# Redesigning a nanobody against a Fibrobacter protein

The target is a DUF4258 domain-containing protein from an unclassified Fibrobacter.

Target sequence: MYKGGSKQNIGVLTKAIRKGILYMNIKFSEHAKQRMHERGITEEQIIHFFVTNEGLLGLKLSDKDESNLLADALIDGKKYRLVYNAVEDILVTVFPLK

Starting nanobody, numbered sequentially: QVQLVESGGGLVQAGGSLRLSCAASGSIIEFFMPGWYRQAPGKQRELVAVIFVVGIITYADSVEGRSTISSDNAKNTVYLQLSSLKPEDTAVYYCNARLLTEDDSTISGKYWGQGTQVTVSS

Structure prediction before any mutation:
């Protein structure tokens, strides 16, 4: 959740985040869904990360596939690498970092 | 209804420069992950540059050091400045972004524009 300062802005920020989730249209591969399920990561947490950058630890382009962004994220106190194809808007996989 | 429209392409000599524009029609709060992509004949569409969360920018190796992506929310526009152009940069350039408005956010944030042709002659 964004902090917008005053209480009056909390409702607007919540609506903006919710609308961002609705229109981000991030697709999840079956492989990513399986990995997320194994690790207790929800689609909402992934979308929240991309909308807010909360927990961002690092970002780089994949050496193997220039269409893939590698985003390192702190989610629920654990570190993960998200493999996100920015051309097709698909989360390809996620795996833990130490 | 909000749309993304690319412009600024054209024919240019190798070594030249172009500034591509991606304008959003309508009122927006912000671009989410605006990016530029390109597709040469017979090839897959590829990433050129993207502004990831809070202004972190990633460039494809092929254009790093020769391109600058930026956004201007006051003008509802995302730019790609290309310099030191090479014949290999010849492609149709597309922009993509998510758009958020103040109202109902009926924007088509997942859509690609029609593209703008860049042709670099040797």
């Amino acid at each position: 959740m964004y902090k917008g300062g005053s209480k009056q802005n909390i409702g607007v920020l919540t609506k903006a985040i919710r609308k961002g989730i609705l229109y981000m249209n991030i697709k999840f591969s079956e492989h990513a869904k399986q990995r997320m399920h194994e690790r207790g990561i929800t689609e909402e947490q992934i979308i929240h990360f991309f909308v807010t950058n909360e927990g961002l630890l690092g970002l780089k382009l994949s050496d193997k596939d220039e269409s893939n962004l590698l985003a390192d994220a702190l989610i629920d106190g654990k570190k993960y690498r998200l493999v996100y194809n920015a051309v097709e808007d698909i989360l390809v996989t996620v795996f833990p970092l130490k | 209804q909000v749309q993304l429209v690319e412009s600024g392409g054209g024919l240019v000599q190798a070594g030249g420069s172009l500034r591509l524009s991606c304008a959003a029609s309508g009122s927006i709060i912000e671009f989410f992950m605006p990016g530029w992509y390109r597709q040469a004949p017979g090839k897959q569409r590829e990433l050129v540059a993207v502004i990831f969360v809070v202004g972190i920018i990633t460039y494809a190796d092929s254009v790093e050091g020769r391109s600058t992506i930026s956004s201007d929310n006051a003008k509802n526009t995302v730019y790609l400045q290309l310099s030191s152009l090479k014949p290999e940069d010849t492609a149709v350039y597309y922009c993509n972004a998510r758009l958020l408005t103040e109202d109902d956010s009926t924007i088509s944030g997942k859509y690609w524009g029609q593209g703008t042709q860049v042709t670099v002659s040797s």

All structures and binding effects here are computed, not measured.

## Mutant 1

Problem: What is the binding verdict on M33A, R98S and D104G?

Solution: Unfavorable: weaker binding is predicted. Met33 originally rests against target Tyr84, while Arg98 contacts target Tyr23 and Met24 and forms a salt bridge with Asp89. Asp104 is peripheral. The shorter side chains probably leave gaps, though no reliable pose emerges.

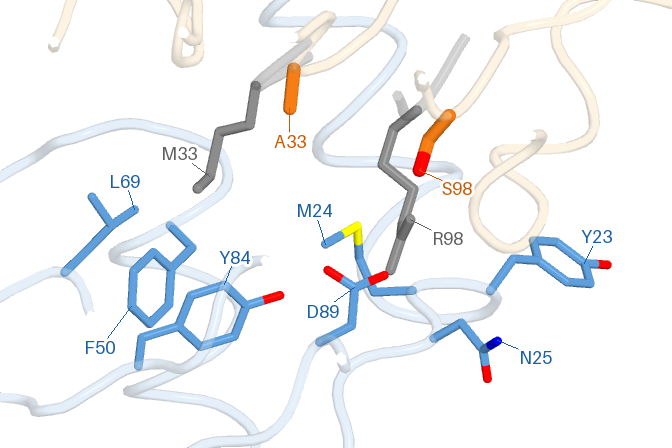
R98S and M33A near target Met24, Tyr84 and Asp89, with old side chains gray, new ones orange and target residues blue. Only one of the repeated predictions is pictured each time, with dashes for its possible hydrogen bonds; the description keeps to bonds found in a majority of the models.

## Mutant 2

Problem: Do F52I, Y59K and K110Q affect binding?

Solution: They seem to: predicted binding weakens. Phe52, in CDR2, lies against target Phe50, Leu59 and Leu69, while the other positions hardly engage. Isoleucine may fit this hydrophobic patch less well, but the mutant's placement is uncertain.

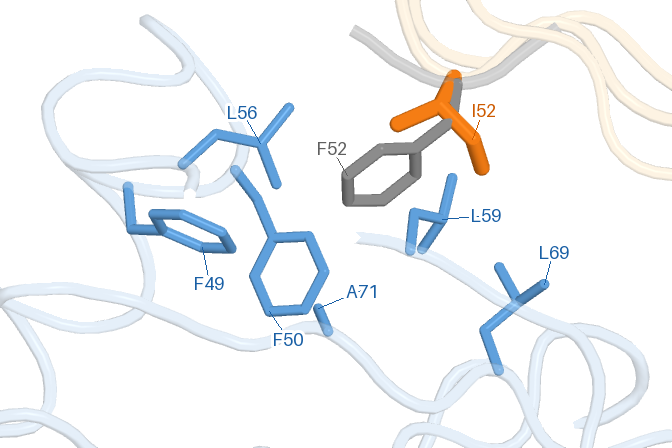
F52I overlaid on the earlier pose, near target Phe50, Leu59 and Leu69.

## Mutant 3

Problem: What is the binding outcome of F52Y, L100G and D104E?

Solution: A predicted reduction, with no dependable pose. Tyrosine keeps the ring but brings a hydroxyl that the hydrophobic patch may not accommodate. Leu100 and Asp104 only graze target Lys19 beforehand.

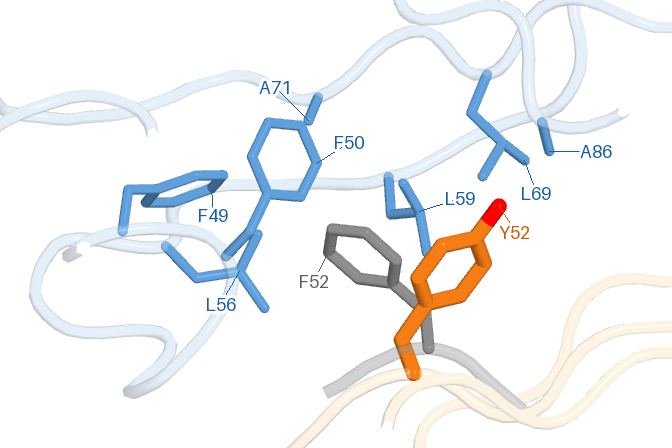
F52Y overlaid on the earlier pose, near target Phe50, Leu59 and Leu69.

## Mutant 4

Problem: Is the V53L, R98L, S105E mutant an improvement or a regression?

Solution: A predicted regression. Leucine cannot reproduce Arg98's salt bridge, and Val53, which touches target Asn53, grows larger. Ser105 is marginal. Without a trustworthy pose, the cause stays open.

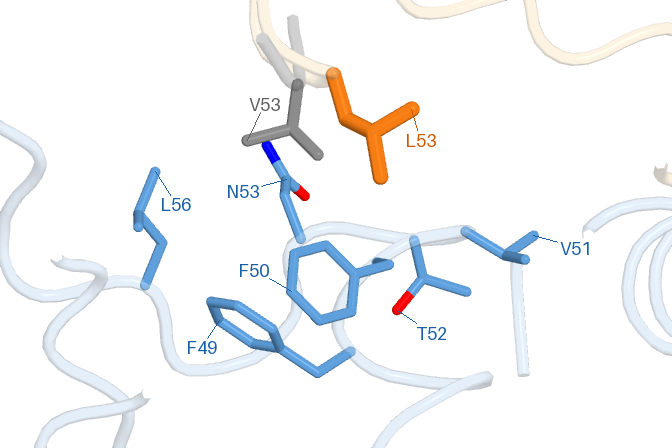
V53L overlaid on the earlier pose, near target Thr52 and Asn53.

## Mutant 5

Problem: Are F32V, T58A and I107Q worth making?

Solution: Probably, yes: a large gain in binding is predicted. Position 32, in CDR1, moves from target Met24 to Leu22 and Tyr23. Ala58 meets target Leu59, Lys60 and Leu61, where threonine met only Leu61. Gln107 makes no lasting contact. Smaller side chains may let the binder settle closer: the pose shifts, and Phe52 and Ile56 reach target Leu56. This becomes the best design so far.

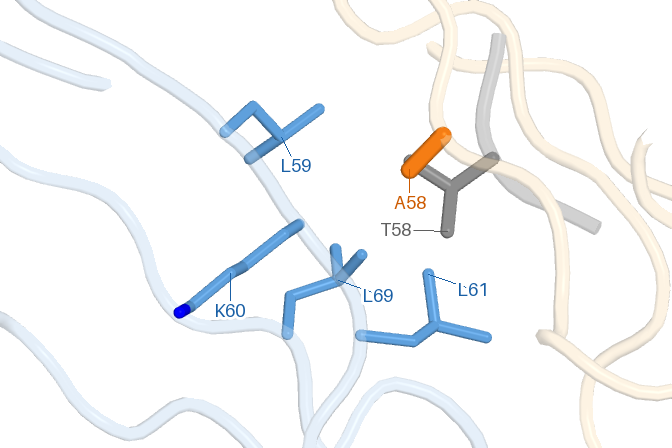
T58A beside target Leu59, Lys60 and Leu61.

## Mutant 6

Problem: What is the verdict on E30K, F52L and S105Y?

Solution: Unfavorable: much weaker binding is predicted, with no reliable pose. Glu30 now pairs with target Lys15 and Lys19, so lysine could introduce repulsion. Leucine also removes the ring from the hydrophobic patch. Ser105 has no steady contact to lose.

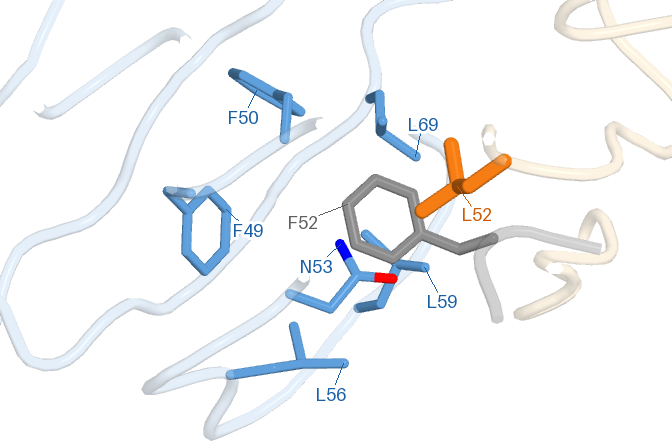
F52L near target Phe49, Phe50, Leu56 and Leu59.

## Mutant 7

Problem: Do E30V, F52A and D103E affect binding?

Solution: They do not appear to in the prediction, so the best design so far stays. Position 30 loses its salt bridges, Ala52 only brushes the patch, and position 103 loses a backbone hydrogen bond to target Arg18. The shifted pose may compensate, bringing Val53 and Val54 against target Asn53 and Leu47 against target Ala86.

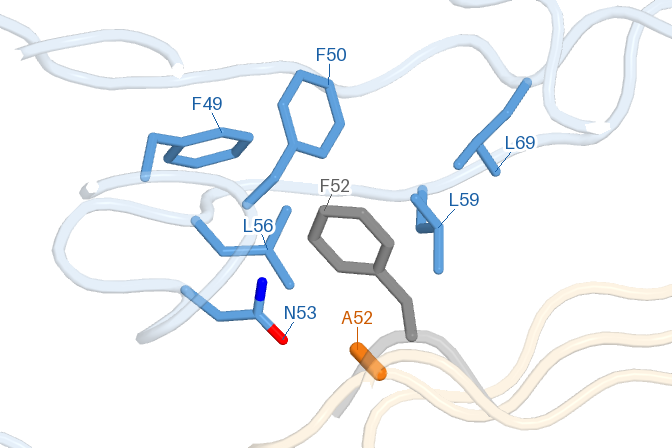
F52A near target Asn53, Leu56 and Leu59.

## Mutant 8

Problem: What is the binding outcome of I56T, R98Y and T106G?

Solution: A predicted improvement, and all three are kept. Tyr98, in CDR3, trades arginine's hydrogen bonds and salt bridge for packing on target Met24. Thr56 still meets target Leu56 and Leu59, and position 106 stays unengaged. The pose shifts and Phe52 additionally reaches target Asn53 and Ala71, so better packing may outweigh the lost polar contacts.

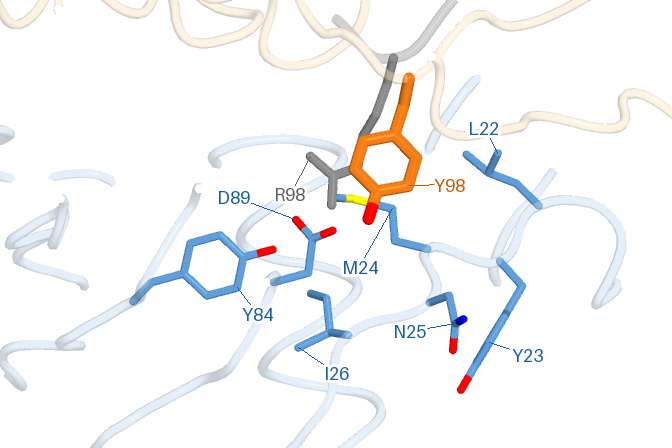
R98Y near target Met24, Tyr84 and Asp89.

## Mutant 9

Problem: Do V53R, G106R and S108V improve on the best design so far?

Solution: No, a regression is predicted. Arg53 gains target Ile10 and Val51 but loses Gly5 and Ser6, and neighboring Val54 loses its backbone hydrogen bond to target Asn53. Arg106 skims target Ile21 and Leu22, while Val108 adds target Tyr23 and Met24. These exchanges do not clearly explain the decline.

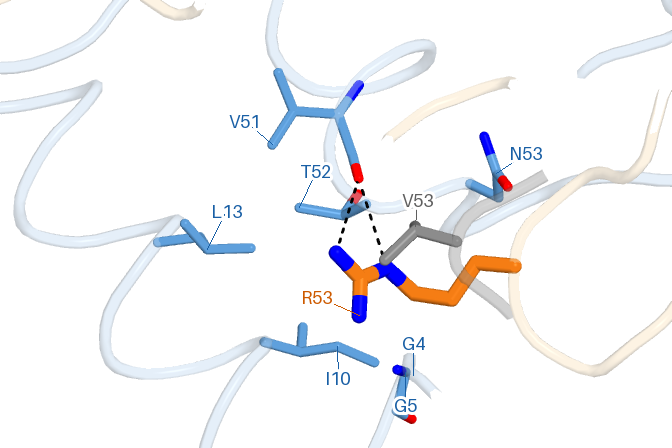
V53R near target Ile10, Val51 and Asn53.

## Mutant 10

Problem: Are E30R, V32I and I57T worth making?

Solution: Probably, yes: binding is predicted to rise, and all three carry forward. In a shifted pose, Ile32 sits against target Met24 and Val51, which valine only grazed. Its extra carbon plausibly fills space there. Arg30 gives up glutamate's hydrogen bond to target Asn9, and position 57 remains marginal.

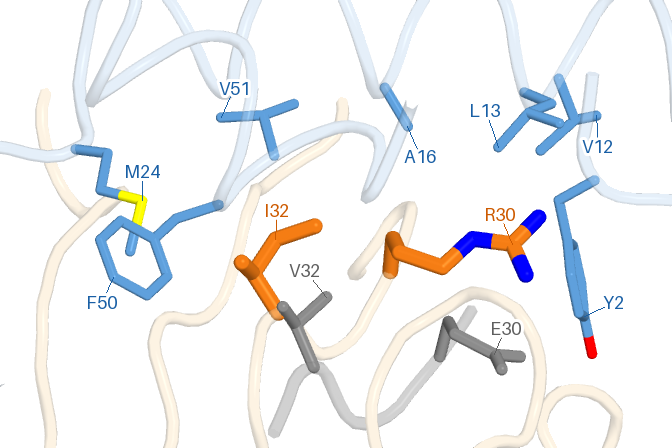
E30R and V32I near target Leu13, Met24 and Val51.

## Mutant 11

Problem: What is the verdict on M33R, F52L and L99V?

Solution: Unfavorable: much weaker binding is predicted, and the binder cannot be placed reliably. Arginine puts a charge where Met33 lies against target Phe50 and Tyr84, and leucine again replaces Phe52's ring. Either could be costly, whereas Leu99 has no steady target contact.

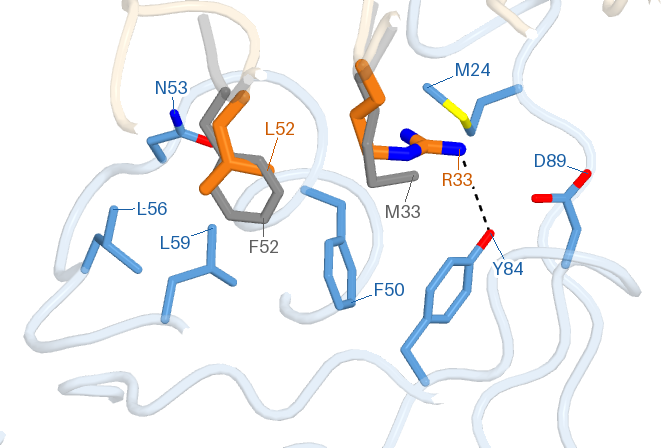
F52L and M33R near target Phe50, Leu59 and Tyr84.

## Mutant 12

Problem: Do I32T, N96M and Y98V affect binding?

Solution: They seem to: predicted binding weakens. As the pose shifts, Thr32 swaps target Val51 for Phe50, and position 96 still just brushes target Ala86. Both Thr32 and Val98 keep touching target Met24 but probably offer it less nonpolar surface.

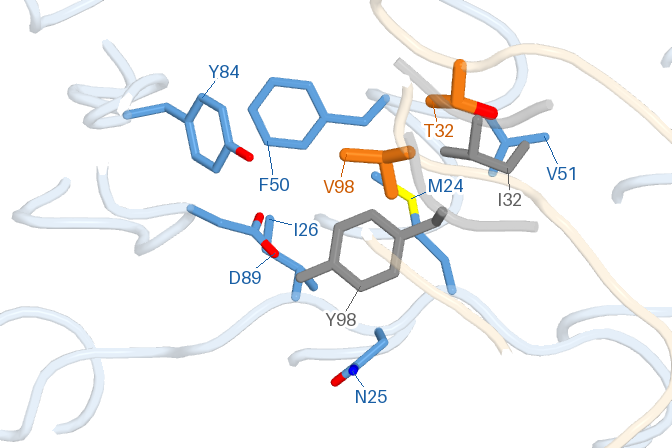
Y98V and I32T near target Met24, Phe50 and Val51.

## Mutant 13

Problem: What is the binding outcome of F52M, E102K and D103P?

Solution: A predicted reduction. In a shifted pose, Met52 keeps target Asn53, Leu56 and Leu59 but loses Phe49, Phe50 and Leu69. Position 103 loses its backbone hydrogen bond to target Lys19, and position 102 its light touch on target Lys15 and Lys19. Both loops may share the cost.

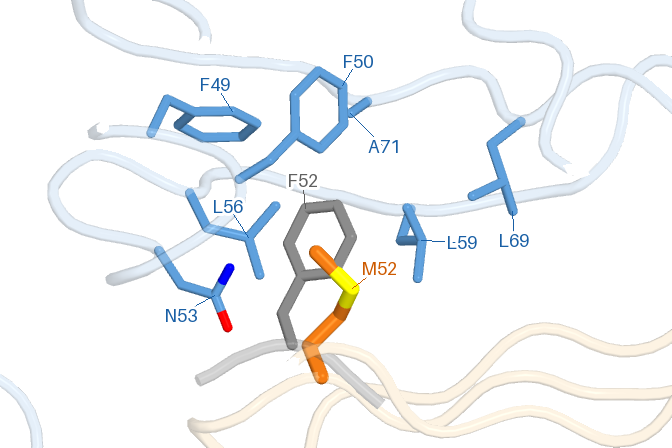
F52M near target Phe49, Phe50 and Leu69.

## Mutant 14

Problem: Is the R30M, F52A, E102V mutant an improvement or a regression?

Solution: A predicted regression. Met30 gains packing on target Leu13, but Ala52 scarcely reaches the patch, Val102 disengages, and the shifted pose takes Met33 off target Tyr84. F52A appears without net loss in mutant 7, so its cost probably depends on the pose and accompanying replacements.

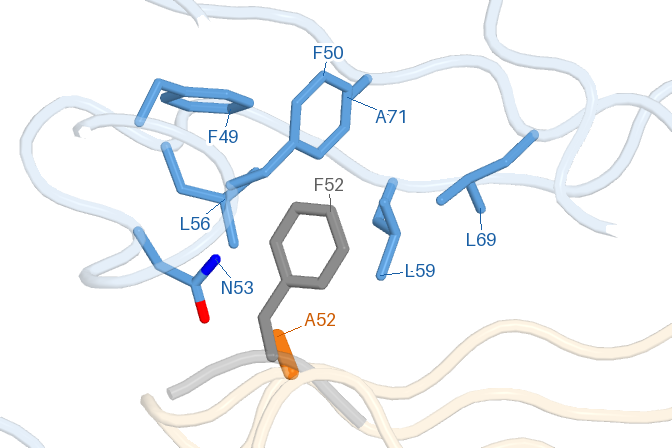
F52A near target Phe50, Leu56 and Leu59.

## Mutant 15

Problem: Are V54A, N96E and Y98F worth making?

Solution: Probably not: binding is predicted to fall. Ala54 preserves valine's contacts with target Asn53, and Phe98 keeps target Met24 while adding Asp89. Glu96, however, places a negative charge near that aspartate, making repulsion a plausible cause.

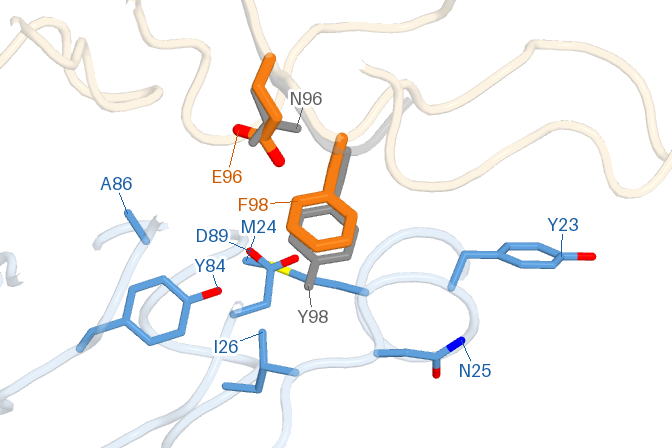
Y98F and N96E near target Met24 and Asp89.

## Mutant 16

Problem: What is the verdict on F52H, Y59V and Y98R?

Solution: Unfavorable: much weaker binding is predicted, with no credible pose. Histidine brings a polar ring to the hydrophobic patch, and arginine removes the ring resting on target Met24. Tyr59 only grazes target Leu61. Arg98 is tolerated in earlier designs, so suspicion leans toward His52.

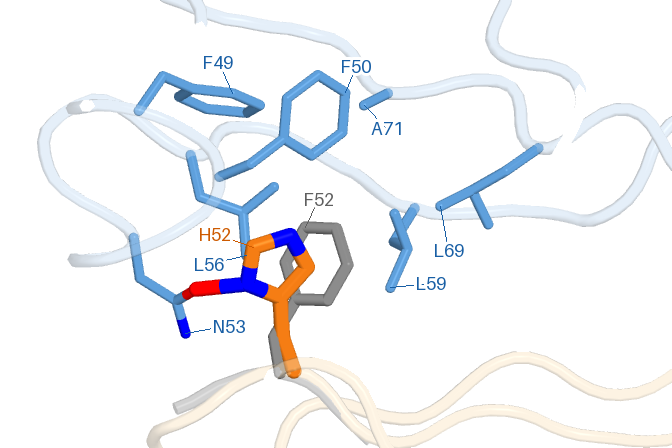
F52H near target Phe49, Phe50 and Leu59.

## Mutant 17

Problem: Do T56K, T101R and S108Y affect binding?

Solution: They seem to: predicted binding weakens sharply. Lys56 still meets target Leu56 and Leu59, but carries a charge to a surface that accepts isoleucine and threonine. Position 101 loses its backbone hydrogen bond to target Lys19, while position 108 stays on target Tyr23. The charge and lost bond may both contribute.

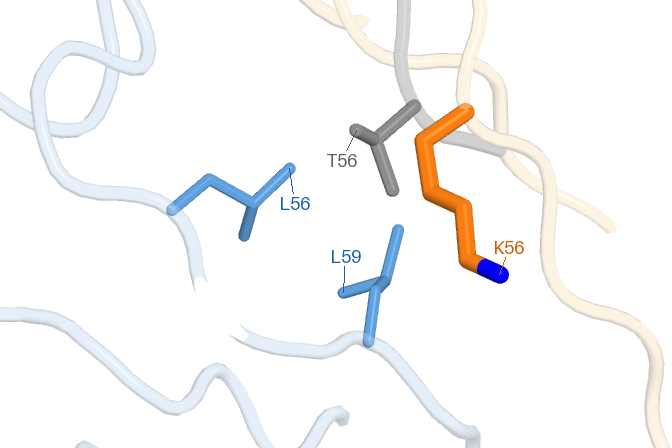
T56K beside target Leu56 and Leu59.

## What the target wants

The best design overall is mutant 10, predicted to bind far better than the start, with a confidently modelled interface.

Final sequence: QVQLVESGGGLVQAGGSLRLSCAASGSIIRFIMPGWYRQAPGKQRELVAVIFVVGTTAYADSVEGRSTISSDNAKNTVYLQLSSLKPEDTAVYYCNAYLLTEDDSGQSGKYWGQGTQVTVSS

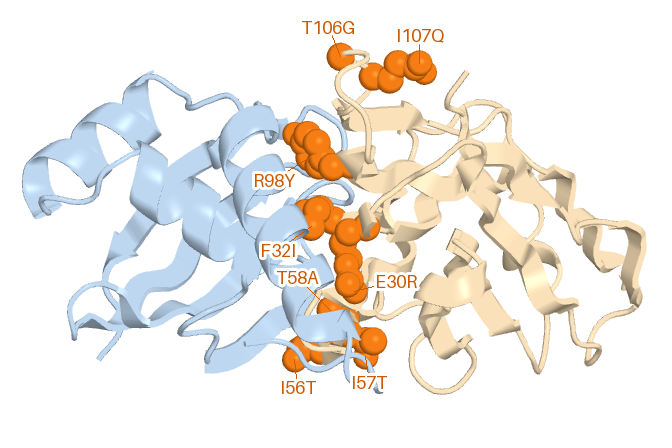
The final complex, with the target pale blue, the binder pale orange and side chains that differ from the start as orange spheres.

Replacements always come in groups, so single-position preferences are inferences. The predictions favor phenylalanine at binder position 52, spanning target Phe49, Phe50, Leu56, Leu59 and Leu69. No mutant replacing it improves. Nearby, they favor an uncharged residue at 56, a small one at 58, and valines at 53 and 54, whose backbones hydrogen-bond to target Asn53.

Around target Met24, Phe50, Val51 and Tyr84, they favor the nonpolar surfaces of Ile32, Met33 and Tyr98. They also favor keeping Thr101 and Asp103, with their backbone hydrogen bonds to target Lys19. Binder Lys110 supplies a complementary charge for target Asp89.

They disfavor positive charge at 33 or 56, polar rings at 52, and an acidic residue at 96, beside target Asp89.